The starting design is a 118-residue nanobody (VHH) with no reliably predicted way of sitting on its target, the probable Fe(2+)-trafficking protein. All structures and binding outcomes here are computed, not measured.

Target: MQRIIFCEYEQRDTEGLDFVPYPGELGQKIFACIGKVGWAAWLVHQTMLINENRLSPRNPSHRAFLEEELNKFLFERRVAKPEGYIEPDA

Starting binder: EVQLVESGGGLVQPGRSLTLSCAASGFISNVDATGWYRQAPGKQRELVAAIILFGINYADSVKGRFTISRDNAKNSIYLQMNSLRPEDTALYYCARFRPRGLTLDSVWGQGTQVTVSS

This is the structural model for those sequences.
């Protein structure tokens, strides 16, 4: 049985992850609020950031940068919307 | 296509240890999420431990007792289970999750039974 959650990234109900994808409280938030599609999209973006900026996940400042970008991508910015969706002005 | 095969399960007494192994038939990337899950009879499948890019997540019920590790040279994932309790009795699954475009490609093993009983 698929677990259905409301994905904050896609702004729709979708299938949630089968694992907690990140340490700590942020990982729990992602698990509760981000679906499989949203997480996959972040991983593509994360790979781009790592390659373009020559980042190492073992470097604490690089990890902090990636965590900040994760929050922006998943929760603070809308990078993609479902096809045909027009977000109303706030 | 990657296949996952678990081994190392069995019947053990409370307080004892077991090591579960998960052999992958193909490459496991550092960006893949990998982990162990378990399902007891009549219950939903639950996360036990997962390796992700930035660390390791454990279920609260196993912290301090279980240790997940990965050997990339052998394409294998391990679960060291210490201080086993009857409530650890379950079918244990290995899984790998890989991004593929805008989908998350999952592969699951068939499971290995762990039974903890007096």
């Amino acid at each position: 049985m698929q677990r259905i959650i409301f994905c904050e990234y896609e702004q729709r109900d979708t299938e949630g992850l089968d694992f907690v994808p990140y340490p700590g409280e942020l990982g729990q938030k992602i698990f509760a609020c981000i679906g499989k599609v949203g997480w996959a999209a972040w991983l593509v973006h994360q790979t781009m950031l790592i390659n373009e900026n020559r980042l190492s996940p073992r470097n604490p400042s690089h990890r902090a940068f990636l965590e900040e970008e994760l929050n922006k991508f998943l929760f603070e910015r809308r990078v993609a919307k479902p096809e045909g969706y027009i977000e109303p002005d706030a | 296509e990657v296949q996952l095969v678990e081994s190392g399960g069995g019947l053990v007494q409370p307080g004892r240890s077991l090591t579960l192994s998960c052999a992958a038939s193909g490459f496991i990337s550092n960006v893949d999420a990998t982990g162990w899950y378990r399902q007891a009879p009549g219950k939903q499948r639950e996360l036990v431990a997962a390796i992700i890019l930035f660390g390791i997540n454990y279920a609260d019920s196993v912290k301090g007792r279980f240790t997940i590790s990965r050997d990339n040279a052998k394409n294998s994932i391990y679960l060291q289970m210490n201080s086993l309790r009857p409530e650890d009795t379950a079918l244990y699954y290995c899984a790998r999750f890989r991004p593929r475009g805008l989908t998350l490609d999952s592969v699951w093993g068939q499971g290995t039974q762990v039974t903890v009983s007096s």

Numbering is sequential along each chain, not by an antibody scheme. All mutations are in the binder.

## Mutant 1

Does Thr103Ile leave predicted affinity intact?

Prediction: Yes, it is about the same. Neither version of this CDR3 residue gives a dependable pose to interpret. The starting design remains the best so far.

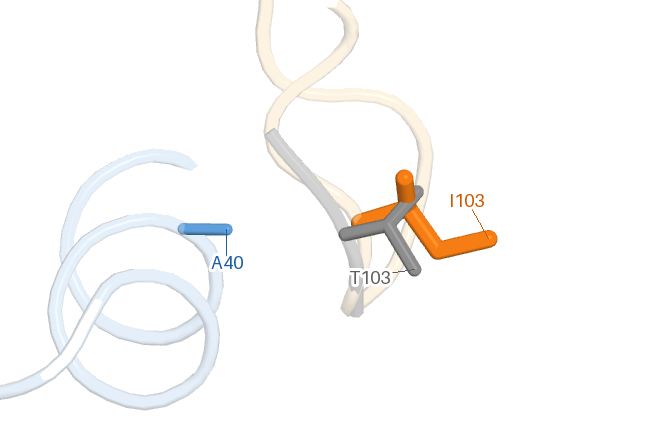
Thr103Ile near target Ala40, with the old side chain gray, the new one orange and target residues blue. In every panel, a dashed line is a polar contact in that particular model; the text counts only contacts that most of the models share.

## Mutant 2

Is modelled complex formation favoured or disfavoured by Phe97Glu?

Prediction: Favoured. The binder now settles into a defined pose. Its CDR3 Glu97 lies against target Leu17, Asp18 and Phe19, hydrogen-bonds to the Asp18 backbone and forms a salt bridge with target Lys36. These polar interactions, unavailable to phenylalanine, apparently outweigh repulsion from Asp18. Phe97Glu is carried forward.

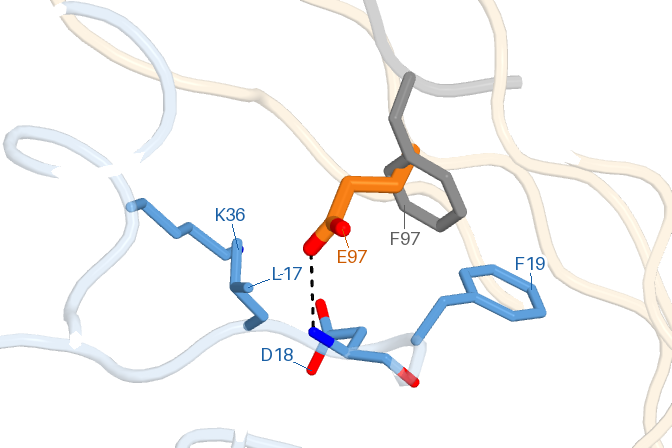
Phe97Glu with target Leu17, Asp18, Phe19 and Lys36.

## Mutant 3

Is Leu104Arg a predicted gain-of-affinity substitution?

Prediction: No, it greatly reduces affinity. In CDR3, Leu104 rests against Lys36, Trp39 and Ala40 on a target helix. Arginine leaves no reliable pose, plausibly because it brings positive charge to a largely nonpolar patch beside a lysine.

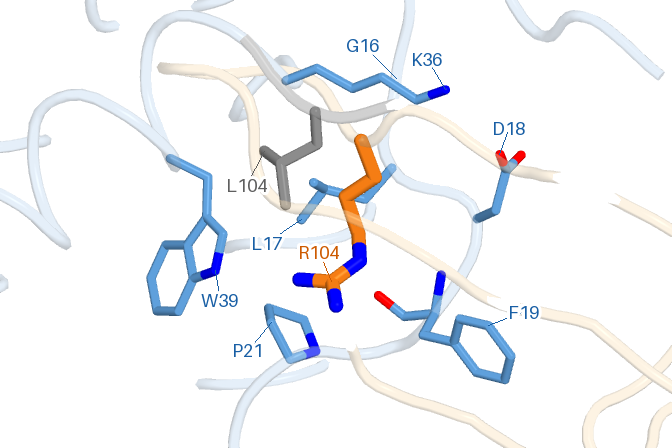
Leu104Arg laid onto the earlier pose, near target Leu17, Asp18, Phe19, Lys36 and Trp39.

## Mutant 4

Does Glu97Tyr preserve computed affinity?

Prediction: No, affinity drops. The pose becomes uncertain. Tyrosine lacks the carboxylate that engages the target's Asp18 backbone and Lys36, which may explain the loss.

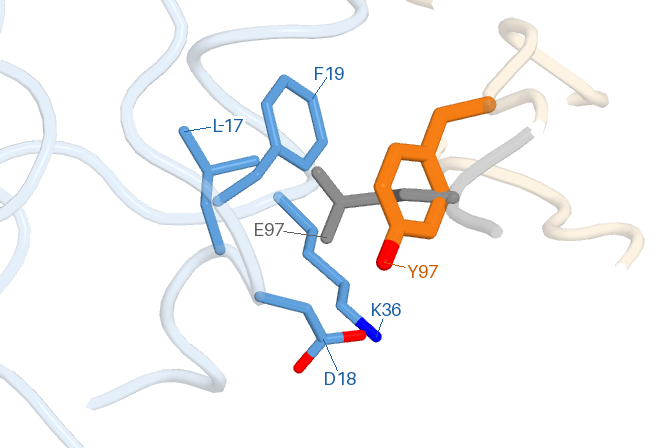
Glu97Tyr with target Leu17, Asp18, Phe19 and Lys36.

## Mutant 5

Does Thr103Ser favour or disfavour the modelled complex?

Prediction: Neither; formation is essentially unaffected. Both side chains only graze target Lys36, Val37 and Ala40, so threonine's methyl group seems to add little. The binder keeps Thr103.

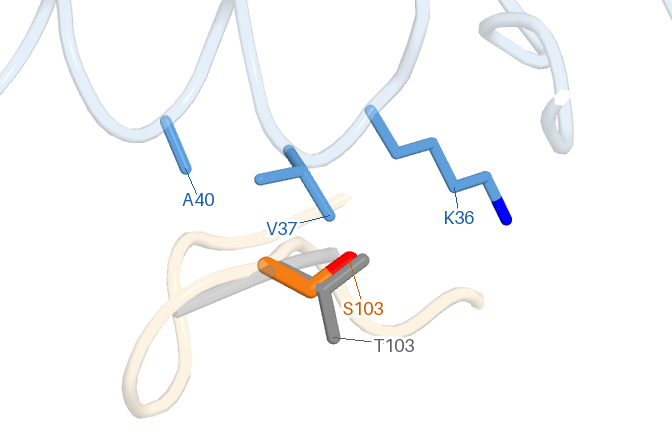
Thr103Ser with target Lys36, Val37 and Ala40.

## Mutant 6

Does Ala95Trp/Leu104Ile bring a gain in predicted affinity?

Prediction: No, affinity falls sharply. Binder Ala95, at the base of CDR3, contacts target Phe19, while Leu104 meets the helix. The mutant cannot be placed confidently. Tryptophan may crowd Phe19, but this pair cannot separate the two effects.

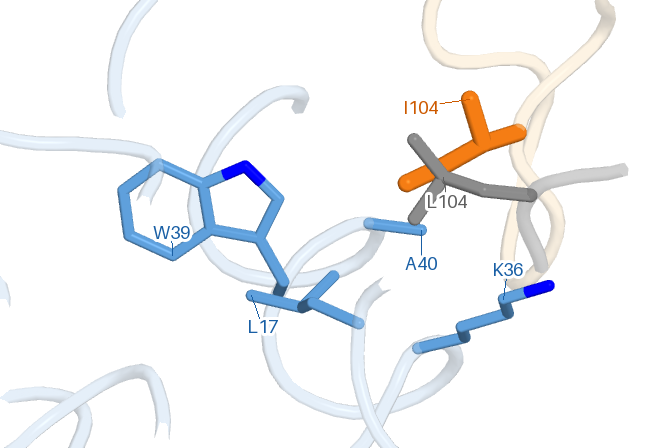
Leu104Ile with target Leu17, Lys36, Trp39 and Ala40.

## Mutant 7

Does Ile52Tyr leave expected affinity intact?

Prediction: No, affinity drops. In CDR2, Ile52 only brushes target Val20, Pro21 and Tyr22, yet tyrosine leaves the pose unresolved. Its ring may be too bulky beside this target loop.

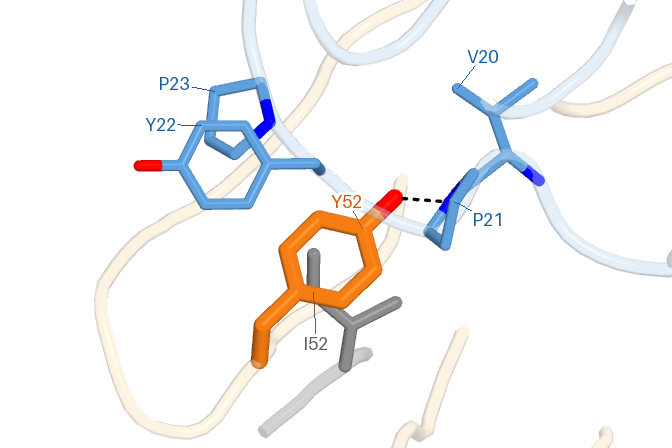
Ile52Tyr with target Val20, Pro21, Tyr22 and Pro23.

## Mutant 8

Is modelled complex formation favoured or disfavoured by Phe54Asn/Ala95Arg?

Prediction: Strongly disfavoured. CDR2 loses the ring that rests on target Tyr22 and Pro57, and a long, charged side chain replaces the alanine beside target Phe19. No dependable pose remains, and either mutation could be responsible.

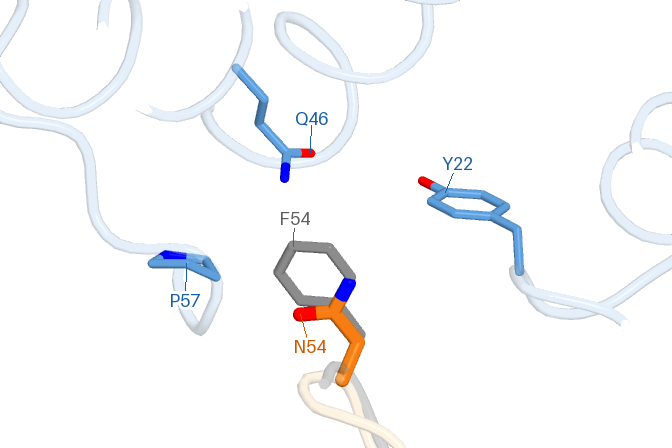
Phe54Asn laid onto the earlier pose, near target Tyr22, Gln46 and Pro57.

## Mutant 9

Is Ile52Leu/Leu104Ile a predicted gain-of-affinity pair?

Prediction: Yes, affinity improves greatly. Binder Leu52 now reaches target Phe19, and Ile104 adds target Leu17 to its helix contacts. Binder Phe54 gains target Val20 and Pro21, while Glu97 loses its salt bridge. Both mutations alter branching rather than size, suggesting a better shape fit, though neither earns the credit alone. Both are carried forward.

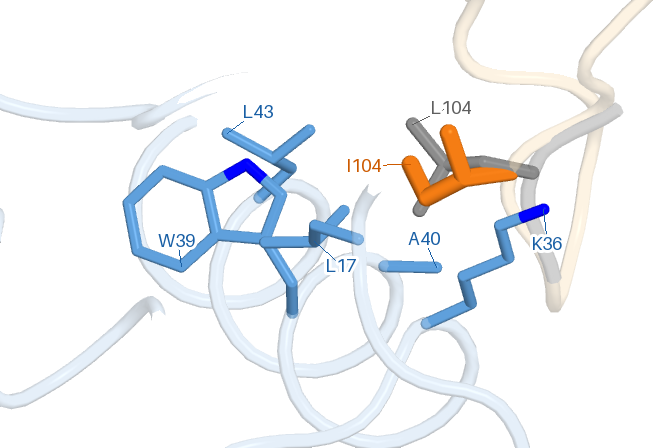
Leu104Ile with target Leu17, Lys36, Trp39, Ala40 and Leu43.

## Mutant 10

Does Phe54Met/Ile104Val leave computed affinity intact?

Prediction: No, affinity drops steeply. Binder Phe54 covers target Val20 through Pro23; methionine keeps only Tyr22 and turns to target Arg63 and Leu66. The shorter Val104 loses target Leu17 and Trp39, and binder Leu47 and Leu52 leave target Phe19. Both mutations may contribute.

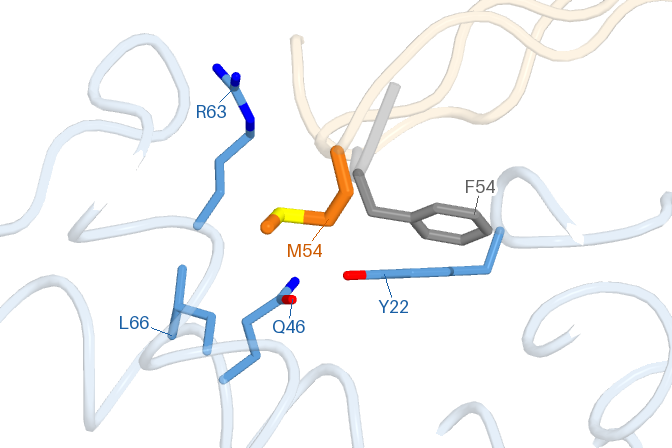
Phe54Met near target Tyr22, Gln46, Arg63 and Leu66, with the old binder laid onto the new pose.

## Mutant 11

Does Glu97Trp favour or disfavour the modelled complex?

Prediction: It strongly disfavours it. Tryptophan hydrogen-bonds to target Asp18 and contacts Phe19, but the binder shifts. Its positions 37 and 97 lose their bonds to the Asp18 backbone, and its Leu47 and Ala50 leave Phe19. The large ring probably cannot fit the original arrangement.

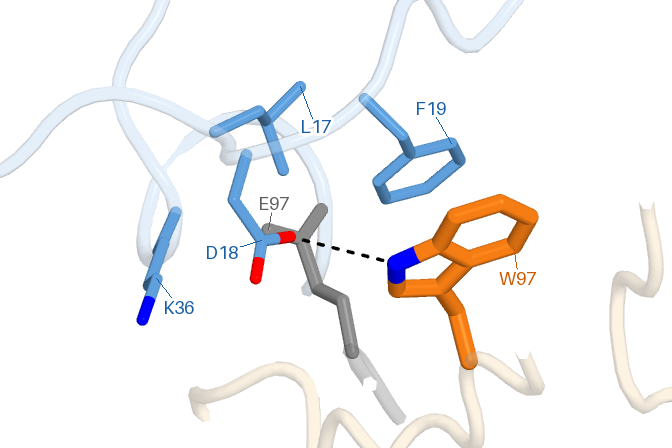
Glu97Trp with target Leu17, Asp18, Phe19 and Lys36.

## Mutant 12

Is Phe54Met alone a predicted gain-of-affinity substitution?

Prediction: No, it greatly reduces affinity. Methionine again trades target Val20, Pro21 and Pro23 for Arg63 and Leu66, and binder Leu52 slips off target Phe19. A flat ring seems to suit the proline-rich loop better than a flexible chain.

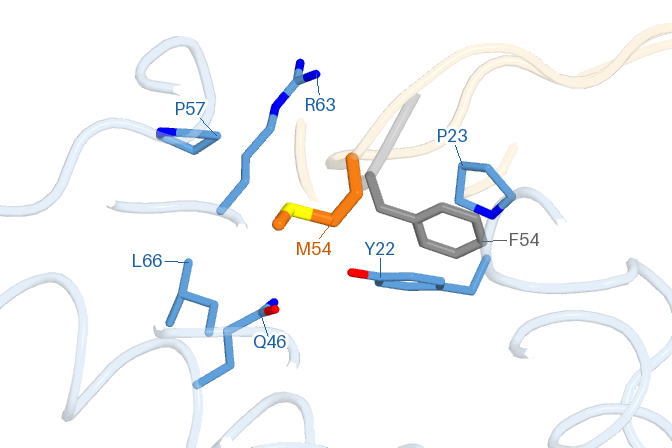
Phe54Met near target Tyr22, Pro23, Arg63 and Leu66, with the old binder laid onto the new pose.

## Mutant 13

Does Asp32Ile leave predicted affinity unchanged?

Prediction: No, affinity actually increases. In CDR1, Asp32 has no consistent target contact, whereas isoleucine lightly touches target Trp39 and Leu43; binder Pro99 loses Leu43. Removing charge near nonpolar residues may help, but such light contacts explain little. Asp32Ile is carried forward.

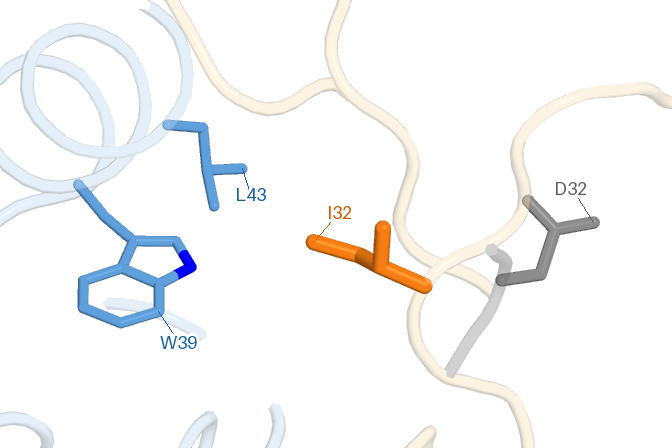
Asp32Ile with target Trp39 and Leu43.

## Mutant 14

Is modelled complex formation favoured or disfavoured by Leu52Val/Ser106Asn?

Prediction: Strongly disfavoured. Valine loses target Phe19 and only skims Val20 and Pro21. In CDR3, Ser106 hydrogen-bonds to target Asp18 and Lys36, but asparagine holds only Asp18. Either loss could matter, despite a new bond from binder Asn57 to the target's Val20 backbone.

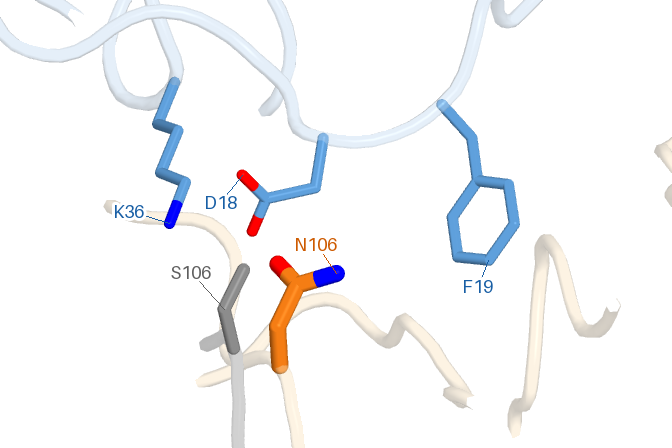
Ser106Asn with target Asp18, Phe19 and Lys36.

## Mutant 15

Does Glu97Tyr bring a predicted affinity gain to the best design so far?

Prediction: No, it sharply reduces affinity. Tyrosine contacts target Asp18 and Phe19 but loses Leu17 and the backbone hydrogen bond. As with tryptophan, the binder shifts and its Leu47 and Ala50 leave Phe19, suggesting that aromatic rings fit poorly here.

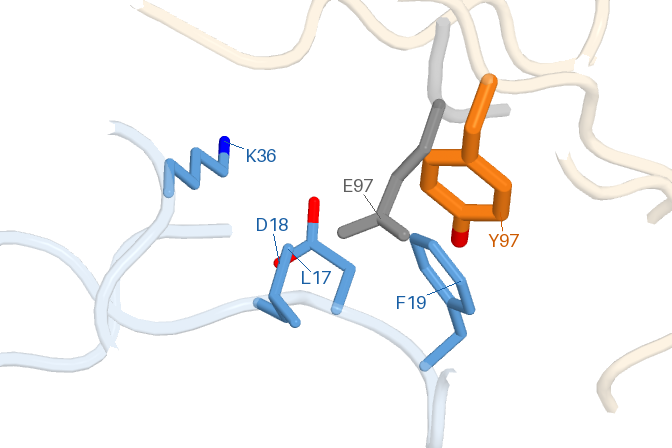
Glu97Tyr with target Leu17, Asp18, Phe19 and Lys36.

## Mutant 16

Does Phe54Asp/Arg96Tyr preserve expected affinity?

Prediction: No, affinity drops greatly. Aspartate keeps only Pro23 of the target loop. In CDR3, Arg96 grazes target Phe19, while tyrosine makes no lasting contact. Losing the binder's Phe54 ring is the likelier cause, though it is not isolated here.

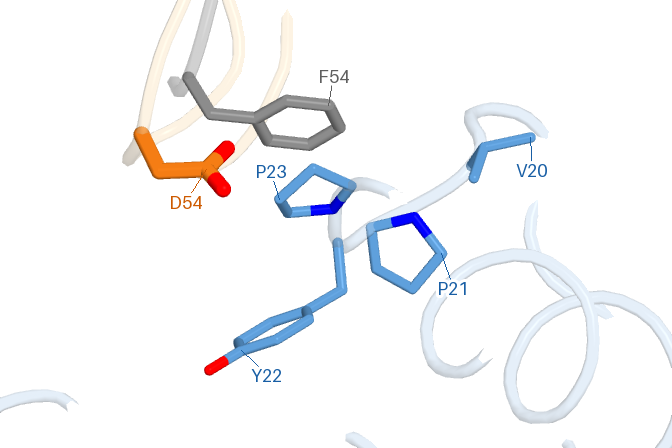
Phe54Asp with target Val20, Pro21, Tyr22 and Pro23.

## Mutant 17

Does Leu102Ala favour or disfavour the modelled complex?

Prediction: Neither; formation is about the same. Either side chain at this CDR3 position merely brushes target Val37 and Ala40, so leucine's bulk appears dispensable. The binder keeps Leu102.

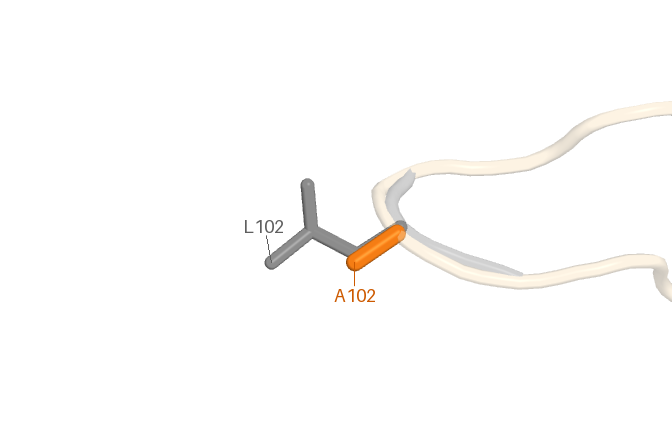
Leu102Ala, with no target residue close enough to draw.

## Mutant 18

Is Leu52Ile/Thr103Ser a predicted gain-of-affinity pair?

Prediction: No, it reduces affinity. Isoleucine exchanges target Phe19 for Pro21 and Tyr22, and binder Phe54 loses target Val20 and Pro21. Serine keeps threonine's light helix contacts and is neutral in mutant 5, so Leu52Ile is the probable cause.

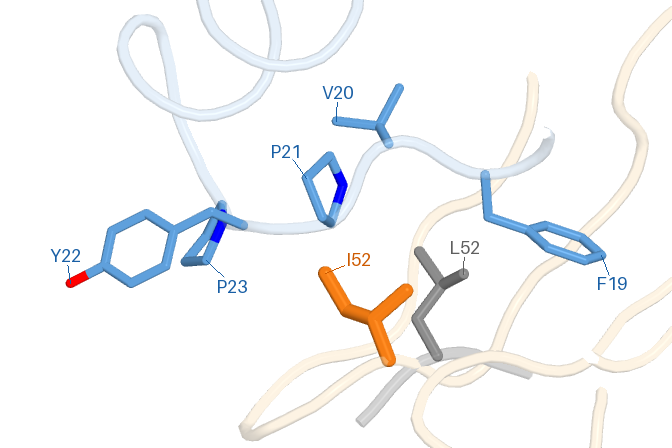
Leu52Ile with target Phe19 through Pro23.

## Mutant 19

Does Ala50Ile leave computed affinity intact?

Prediction: No, affinity falls steeply. In CDR2, Ala50 sits against target Phe19, which the larger isoleucine hardly touches. The pose moves, parting binder Leu47 from Phe19 and binder Arg45 from target Met1. The added bulk probably displaces Phe19 from its pocket.

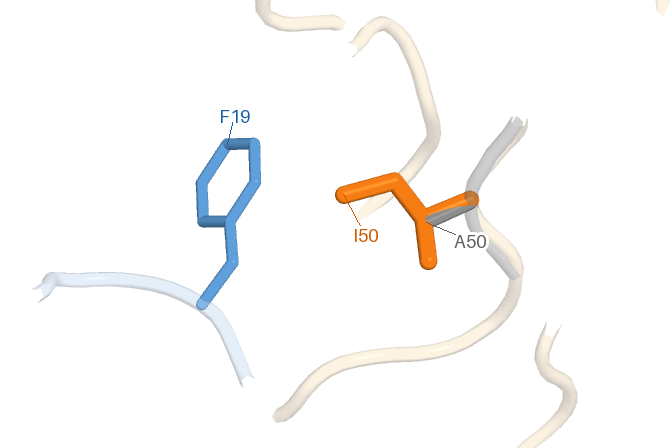
Ala50Ile near target Phe19, with the old binder laid onto the new pose.

## What this target wants

The best design overall carries Asp32Ile/Ile52Leu/Phe97Glu/Leu104Ile. It has a confidently modelled interface and is predicted to bind far better than the start.

Final binder: EVQLVESGGGLVQPGRSLTLSCAASGFISNVIATGWYRQAPGKQRELVAAILLFGINYADSVKGRFTISRDNAKNSIYLQMNSLRPEDTALYYCARERPRGLTIDSVWGQGTQVTVSS

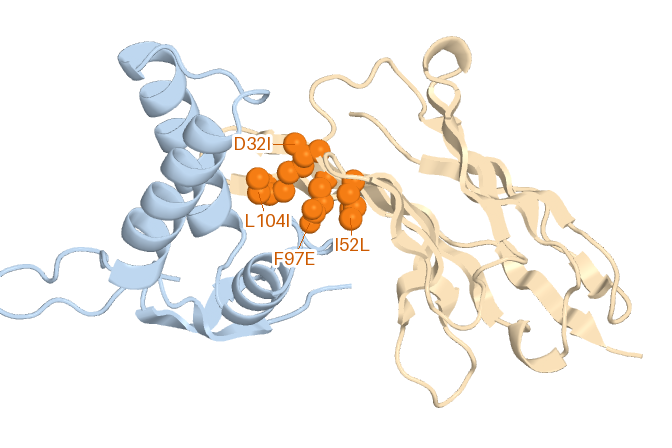
The final complex, with the target pale blue, the binder pale orange and side chains that differ from the start as orange spheres.

The predictions favour a pocket around target Phe19, lined by binder Ala33, Tyr37, Leu47, Ala50, Leu52, Ala95 and Glu97. They prefer leucine at 52 and small alanine at 50. Position 95 probably needs to stay small too, though it changes only in double mutants.

On either side, they favour an aromatic Phe54 over target Val20 through Pro23, and an aliphatic Ile104 between target Leu17 and the helix. Nonpolar isoleucine does better than aspartate at binder position 32.

The favoured polar contacts centre on target Asp18. Binder Glu97 and Tyr37 hydrogen-bond to its backbone, and binder Ser106 links it to target Lys36; the Glu97 salt bridge appears dispensable. Framework Arg45 and Trp108 rest on target Met1 but are untested.

The predictions argue against aromatic rings at binder position 97, extra bulk in the pocket, arginine at 104 and giving up the ring at 54. The mutations tried at the peripheral positions 102 and 103 make little predicted difference.